The target is a bacterial macro domain-containing protein, from a fold family known for recognizing ADP-ribose. Its binding site combines a helical face with several loops, which offer both nonpolar side chains and exposed backbone. The binder is a helical miniprotein of 65 residues.

Target sequence: MAAVSPLGMKLKPVEKKINQTVLRLAQGDLTAMAVDAFVFYAREDLVIGSGFGTAIQMRAGVAVKNELARIGALPLGEAVITGAGLMTPKHIIHANGPKFQESDLEKKLTRTVAAALKVANDNNLVTLAFPPMGAGFYGIPLDLCARVMTDTIKTFVQGGTSLREITICVMDGREFGPFQKLIESI

Starting binder sequence: MNEKDLQIFKNSLKEVKKQGKEKLYEELSKYVIEFAKLIKSGKASEEEKKKVYDKIMYILIFKMR

The two are predicted to dock like this:
Amino acid sequence: MAAVSPLGMKLKPVEKKINQTVLRLAQGDLTAMAVDAFVFYAREDLVIGSGFGTAIQMRAGVAVKNELARIGALPLGEAVITGAGLMTPKHIIHANGPKFQESDLEKKLTRTVAAALKVANDNNLVTLAFPPMGAGFYGIPLDLCARVMTDTIKTFVQGGTSLREITICVMDGREFGPFQKLIESI
Amino acid sequence: MNEKDLQIFKNSLKEVKKQGKEKLYEELSKYVIEFAKLIKSGKASEEEKKKVYDKIMYILIFKMR
């Protein structure tokens, strides 16, 4: 399946080198990126039949759903890796993060982002793409998402990692702005 | 682009409704209904089906993550 293009104004990608890793901010379709893995904001039960998970199911084929069924469940703050079936990315990292209603959102989201990074690093991945973790369908405030992701990625890569490129994939200028400000200030 | 795809889209629409995302539900249901009409007519071209299919996929990929 062909990549789906974001609507609206094309935005120039932002890049910042931190230690040996380039942190990128760009518009794009996660399911069509040429990366070792992209991160999916997952449910505890690992069901992917709704929302963005529906797109994964349709583009990956049955293999991802079968892999997730074998894994069974994923506690909050944890992450697991699967193949990506027929999609361009090689793997999906499923990371279970908090919803807006939960207490300690910042701490829980930090744990989730860190878990995704740890899984990528433990699997010697070189390139990784994130959505704005939890900031859409699950209601996490975008400013909180941007701070947690930027701080967590910065801290992680400063400690050394196999990751050489991490992309934060956004839809439009509304999502782009908060991340851009934080990344440029590193 | 077939009845199996339509059923998957219908299931996704049910989940959006359960979660109370009214505006997103309205937008997604508009295109799922249109897709259903094209599939069930038996007369729609692959190009016609693809145009609506791609609109649904855009919502799923960009607005529902």

All structures and outcomes here are model predictions, and experiments might show something different. Each step mutates the best design so far and is judged against it.

## Step 1: E15S/M64I

Problem: Binder E15, in helix 1, rests against target S50. Binder M64, in the C-terminal tail, touches target G51 and F137 and forms a backbone hydrogen bond with F52. Does E15S/M64I outperform the starting design?

Solution: No, it is predicted to bind far worse. S15 only grazes target S50, and I64 keeps the backbone bond but loses F137. Binder K21 also loses its hydrogen bond to F137. Reduced reach may matter, though the two mutations cannot be separated.

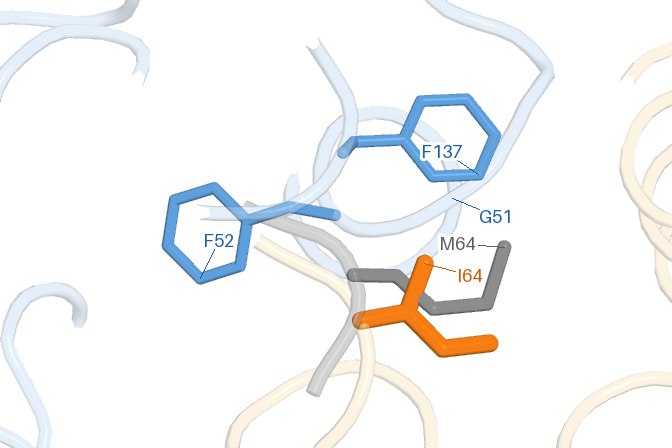
M64I near target G51, F52 and F137, with the old side chain gray, the new one orange and target residues blue. The close-ups each come from a single predicted structure, whose polar contacts are dashed; only those that persist from model to model count as bonds in the text.

## Step 2: F9T/F62K

Problem: Binder F9, in helix 1, leans on target M58. Binder F62, in helix 3, nestles among target V4, S5, P6, G28, D29 and M171. Should F9T/F62K be carried forward?

Solution: No, it seems to undermine predicted binding severely. The binder has no reliable placement on the target. Two aromatic contacts give way to polar side chains, and either change could be responsible.

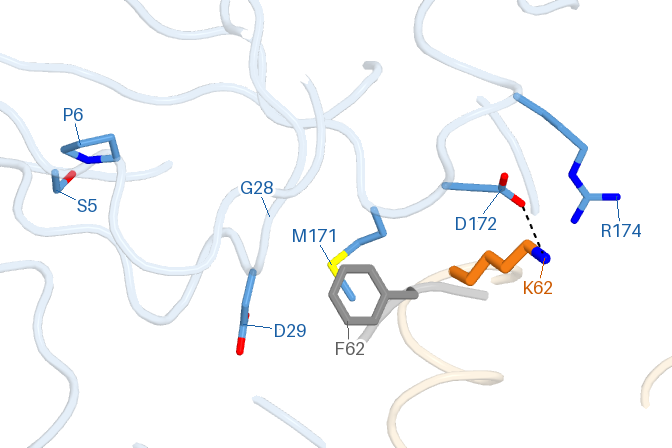
F62K with target S5, P6, G28, D29 and M171.

## Step 3: M57G

Problem: Binder M57, in helix 3, lies against A55 and R59 on the target's helix. Is M57G an upgrade?

Solution: No, it is a large predicted downgrade, with no dependable bound arrangement. Glycine removes the side chain and makes a helix more flexible, so both packing and the shape of helix 3 may suffer.

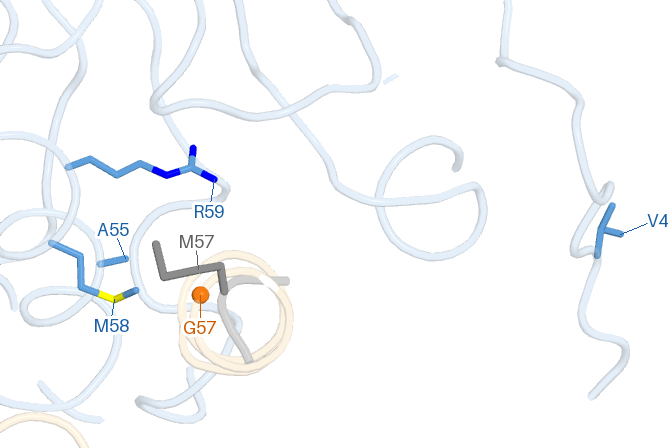
M57G with target V4, A55, M58 and R59.

## Step 4: Y58L

Problem: Binder Y58, in helix 3, covers target V4, P6 and L7. Does the Y58L variant retain less affinity than the best design so far?

Solution: Yes, it is predicted to retain less. L58 only brushes target V4, and binder I61 and F62 lose touch with that residue. Leucine may sit poorly against this loop, but the contacts alone do not establish why.

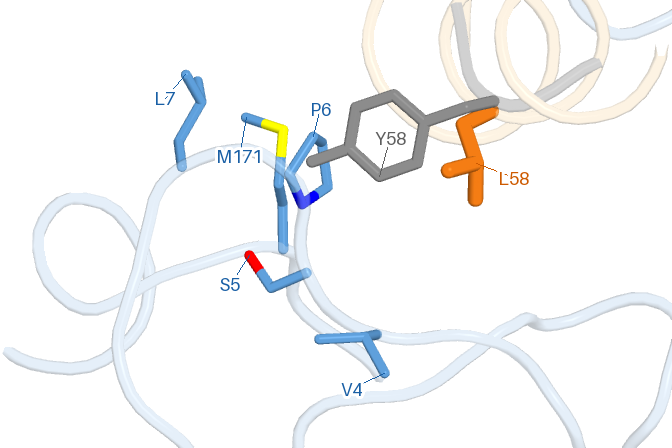
Y58L with target V4, S5, P6, L7 and M171.

## Step 5: F62V/M64T

Problem: Binder F62 spans target V4, S5, P6, G28, D29 and M171, while binder M64 meets target G51, F52 and F137. Does F62V/M64T outperform the best design so far?

Solution: No, it underperforms in the prediction. V62 reaches only target M171, whereas T64 still touches G51 and F137 and hydrogen-bonds to the F52 backbone. Valine is probably too small to replace the ring, although threonine may share the cost.

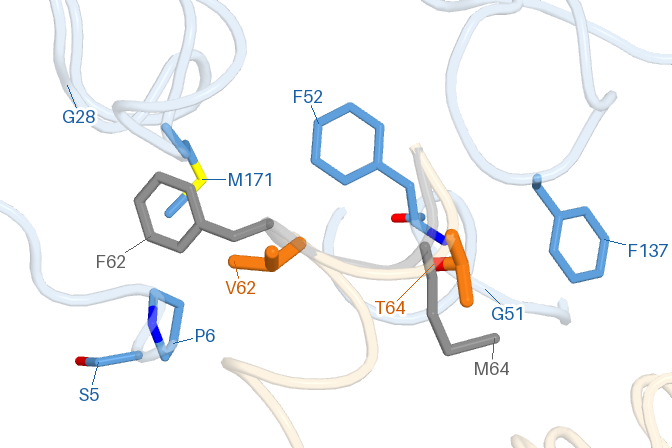
F62V and M64T with target P6, G28, G51, F52, F137 and M171.

## Step 6: F62K

Problem: The ring of binder F62 sits where the target's N-terminal loop meets G28, D29 and M171. Should F62K, on its own, be carried forward?

Solution: No, predicted binding drops sharply, and the binder's position becomes uncertain. Even with target D29 nearby, a flexible, charged chain seems a poor substitute for a broad nonpolar ring. This mutation would be enough to account for step 2, leaving the effect of F9T unknown.

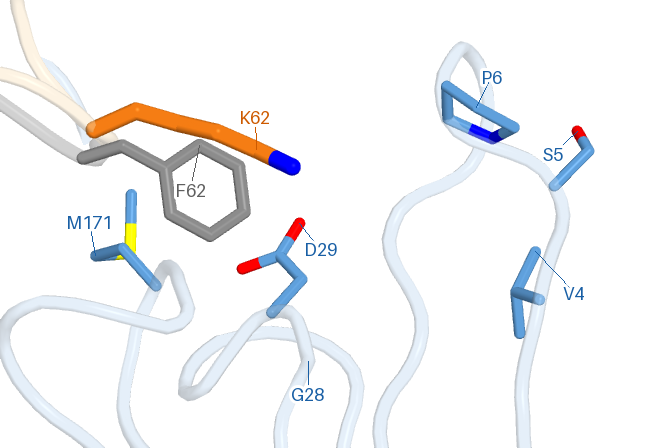
F62K with target V4, P6, G28, D29 and M171.

## Step 7: Y58L/R65L

Problem: Binder Y58 contacts target V4, P6 and L7. The binder's terminal R65 touches target F52, hydrogen-bonds to the backbones of F137 and C169, and forms a salt bridge with E175. Is Y58L/R65L an upgrade?

Solution: No, it is a steep predicted downgrade, and no convincing complex emerges. Y58L alone did less harm, which suggests that losing arginine's polar contacts adds to the damage.

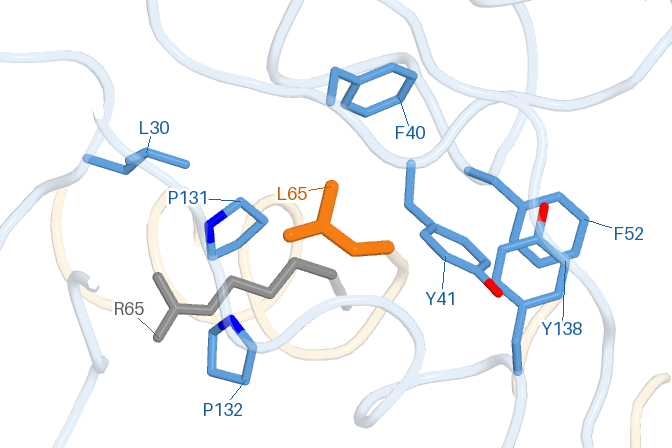
R65L with target L30, F52, P131, P132 and Y138.

## Step 8: S12D

Problem: Binder S12, in helix 1, touches target T54 and hydrogen-bonds to it and to the G51 backbone. Does the S12D variant retain less affinity than the best design so far?

Solution: No, it is predicted to hold more, and S12D is kept. D12 preserves both bonds and also reaches target S50. Elsewhere, binder Y58 and K63 gain contact with target M171, while binder M64 loses F137. Aspartate likely suits this spot because the start of a target helix offers backbone NH groups that welcome a negative charge.

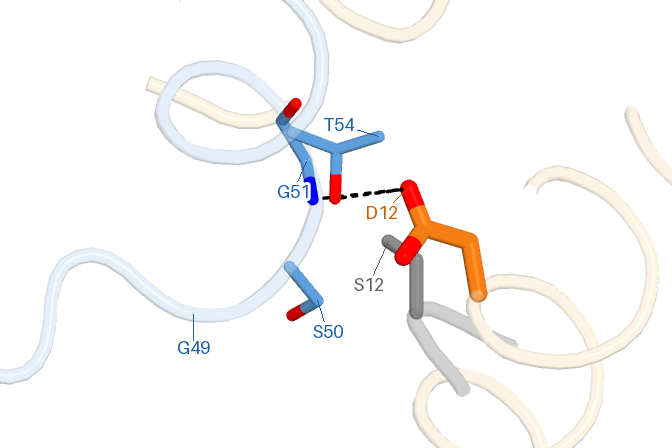
S12D with target G49, S50, G51 and T54.

## Step 9: M64H

Problem: Binder M64 now rests on target G51 and keeps its backbone bond with F52. Does M64H outperform the best design so far?

Solution: No, its modelled binding is far worse. H64 keeps those contacts and adds a hydrogen bond to target S50, but binder K21 stops packing against target F137, and binder Y58 loses target V4 and S5. The rigid, polar ring may shift the binder enough to outweigh the new bond.

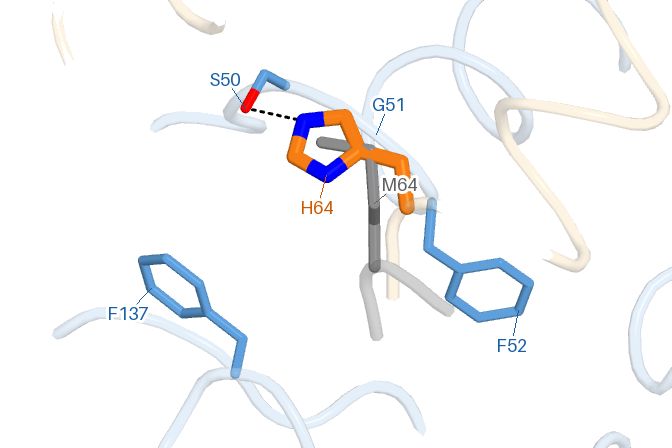
M64H with target S50, G51, F52 and F137.

## Step 10: L24Y

Problem: Binder L24, in helix 2, touched target F137 at the start but has no persistent target contact in the best design so far. Should L24Y be carried forward?

Solution: Not by itself, since predicted binding is far worse and the binder finds no trustworthy placement. The larger side chain may be hard to accommodate in this particular design, but the contacts offer no explanation.

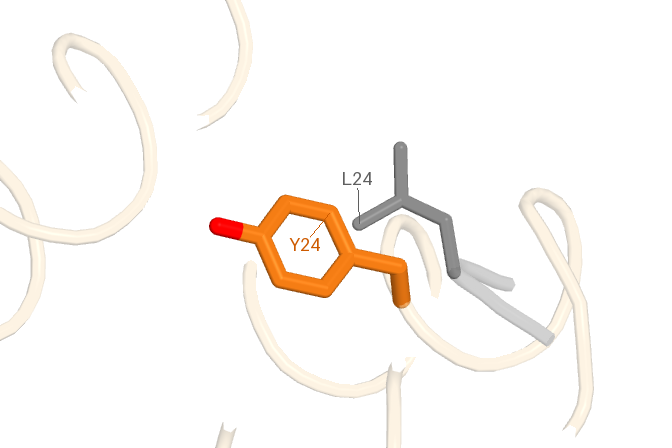
L24Y, with no target residue near enough to be drawn.

## Step 11: Y58S

Problem: Binder Y58 now lies across target V4, S5, P6, L7 and M171. Is Y58S an upgrade?

Solution: No, it is more of a sidegrade in predicted binding, and it is not adopted. S58 makes no lasting target contact, and binder I61 loses target V4. The ring thus seems dispensable here. Why serine is tolerated when leucine was not is unclear, and the two were tried in different backgrounds.

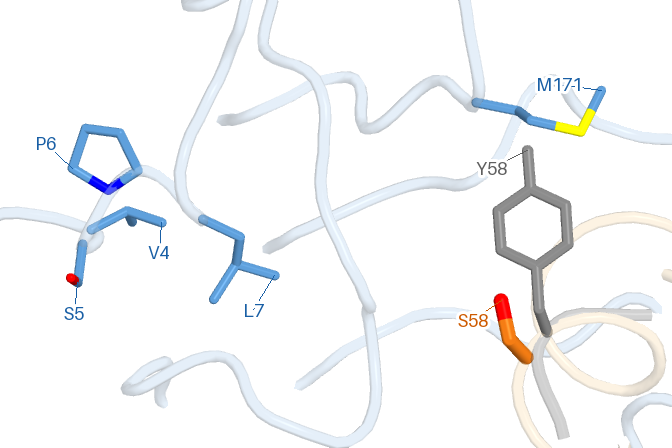
Y58S with target V4, S5, P6, L7 and M171.

## Step 12: L24Y/Y58S

Problem: Binder L24 has no regular target partner, and binder Y58 covers the target's N-terminal loop and M171. Does the L24Y/Y58S variant retain less affinity than the best design so far?

Solution: No, it is predicted to hold more, and both mutations join S12D. Y24 lies against target F137 and hydrogen-bonds to the backbones of G136 and F137, while S58 touches target P6. Binder M64 regains target F137, and binder Q19 trades F137 for a hydrogen bond to target S50.

Neither mutation helped alone. Perhaps removing bulk at position 58 lets the binder settle so that Y24 can use both its ring and its hydroxyl.

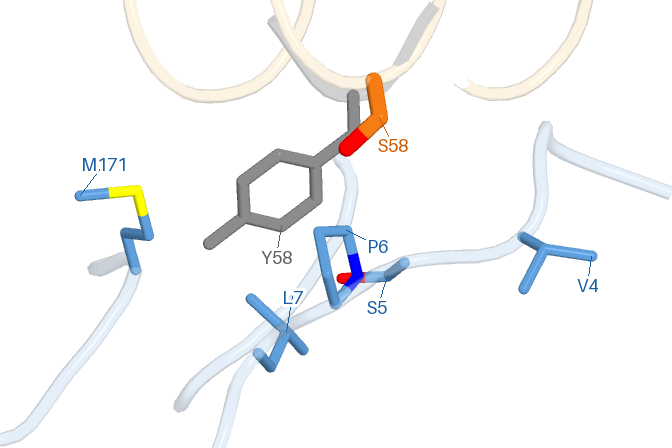
Y58S with target V4, S5, P6, L7 and M171.

## Step 13: D12M/L60I

Problem: Binder D12 touches target S50 and hydrogen-bonds to G51 and T54. Binder L60, in helix 3, meets target G51 and T54 and has a backbone bond with F52. Does D12M/L60I outperform the best design so far?

Solution: No, it is predicted to underperform. M12 touches target T54 but loses both hydrogen bonds. I60 contacts target F52, T54 and A55, without the backbone bond. Leaving the start of the target helix short of polar partners is a plausible cause, though neither mutation is isolated.

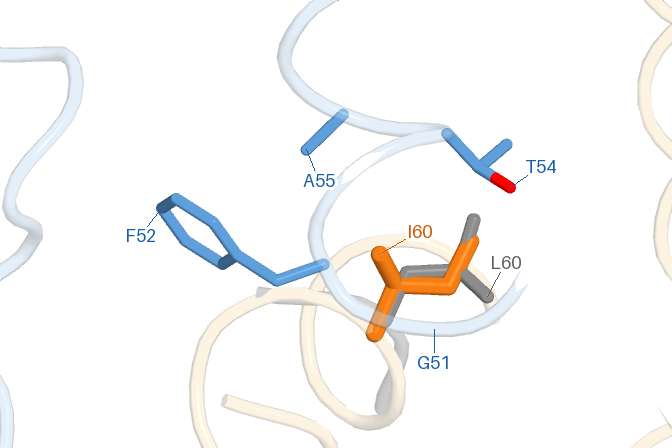
L60I with target G51, F52, T54 and A55.

## Step 14: R65L

Problem: Binder R65 lies against target F52 and P131, hydrogen-bonds to the C169 backbone and pairs with E175. Should R65L be carried forward?

Solution: No, it seems to undermine predicted binding badly, leaving no credible docked position. Leucine is shorter and uncharged, and its side chain cannot hydrogen-bond. Together with step 7, this suggests that the site needs arginine's reach and polar tip.

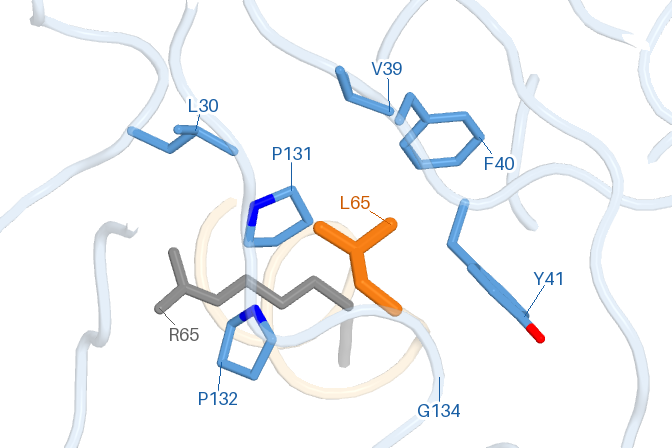
R65L with target L30, F40, Y41, P131 and P132.

## Step 15: V16I

Problem: Binder V16, in helix 1, makes only glancing contact with target S50. Is V16I an upgrade?

Solution: No, it is a predicted sidegrade, so V16 stays. I16 just skims target F137 instead. The position probably lies too far toward the rim for a slightly larger side chain to matter.

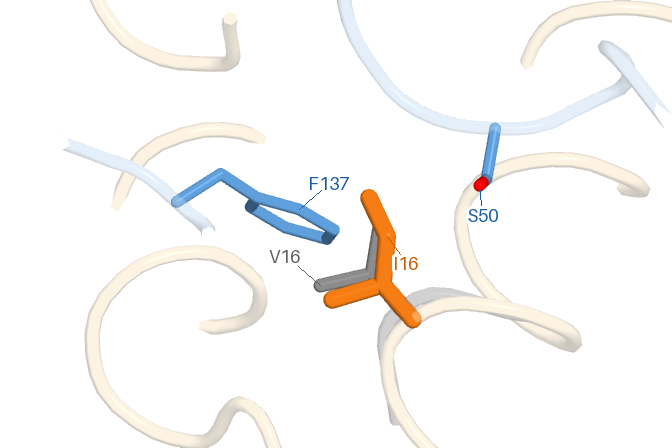
V16I with target S50 and F137.

## Step 16: E15M

Problem: Binder E15 touches target S50 and now forms a salt bridge with target R43. Does the E15M variant retain less affinity than the best design so far?

Solution: No, it is expected to hold more, and E15M is kept. M15 gives up the salt bridge and lies along target G49 and S50. An exposed charge pair often contributes little, so covering this loop with a long nonpolar chain may be worth more.

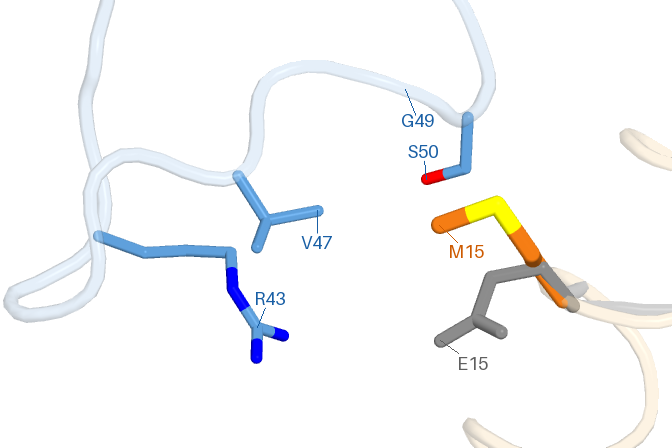
E15M with target R43, V47, G49 and S50.

## Step 17: L60M/I61V

Problem: Binder L60 meets target G51 and T54 and has a backbone bond with F52. Its helix 3 neighbor I61 contacts target V4, D29 and A55. Does L60M/I61V outperform the best design so far?

Solution: No, it underperforms in the prediction. M60 keeps leucine's contacts, but V61 retains only target D29. The smaller valine probably leaves a gap, although a cost from L60M cannot be excluded.

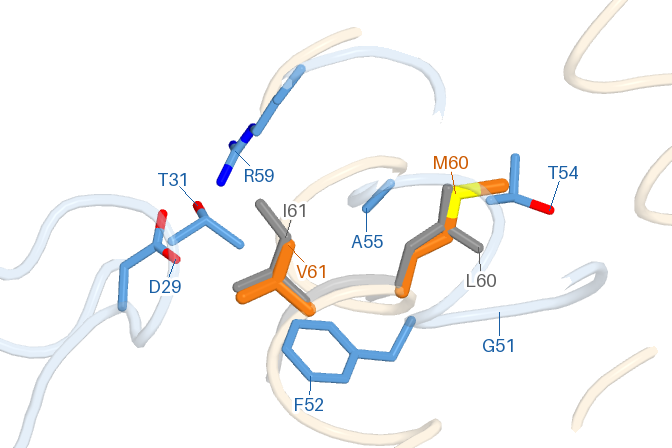
L60M and I61V with target D29, G51, F52, T54 and A55.

## The resulting design

The best design overall carries S12D/E15M/L24Y/Y58S. It is predicted to bind far better than the starting design, with a confidently modelled interface.

Final binder sequence: MNEKDLQIFKNDLKMVKKQGKEKYYEELSKYVIEFAKLIKSGKASEEEKKKVYDKIMSILIFKMR

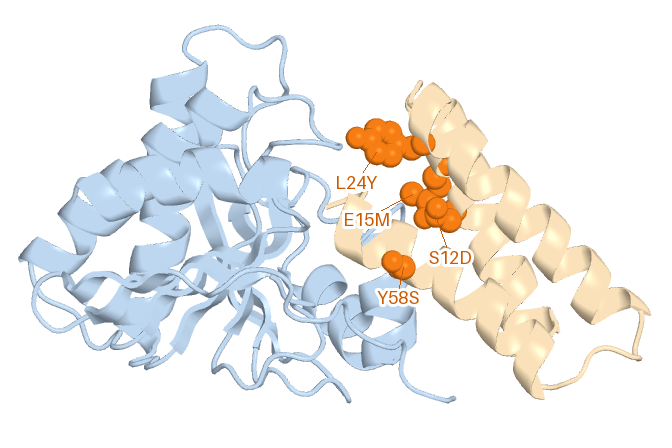
The whole final complex, with the target pale blue, the binder pale orange and side chains that differ from the start as orange spheres.

## What this target wants

The predictions favor an interface carried by the binder's helix 3 and tail. They support M57 against the target helix at A55, an aromatic F62 among target P6, L7, G28, D29 and M171, and a long, charged R65 reaching the target C169 backbone. Binder L60, I61 and M64 are also best retained, though the evidence for 60 and 61 comes only from paired mutations.

In helix 1, the predictions favor a hydrogen-bond acceptor, D12, at target G51 and T54, and a long nonpolar M15 over target G49 and S50. Binder D5, I8, F9 and Y53 surround target M58, but their individual value is untested. Binder Y24 is favored at target F137 when paired with the small S58.

The changes to avoid in the binder are glycine at 57, leucine at 58 or 65, lysine at 62, histidine at 64, and Y24 while Y58 remains. Shrinking 61 or 62 and removing the hydrogen bonds at 12 also look unfavorable, with less certainty.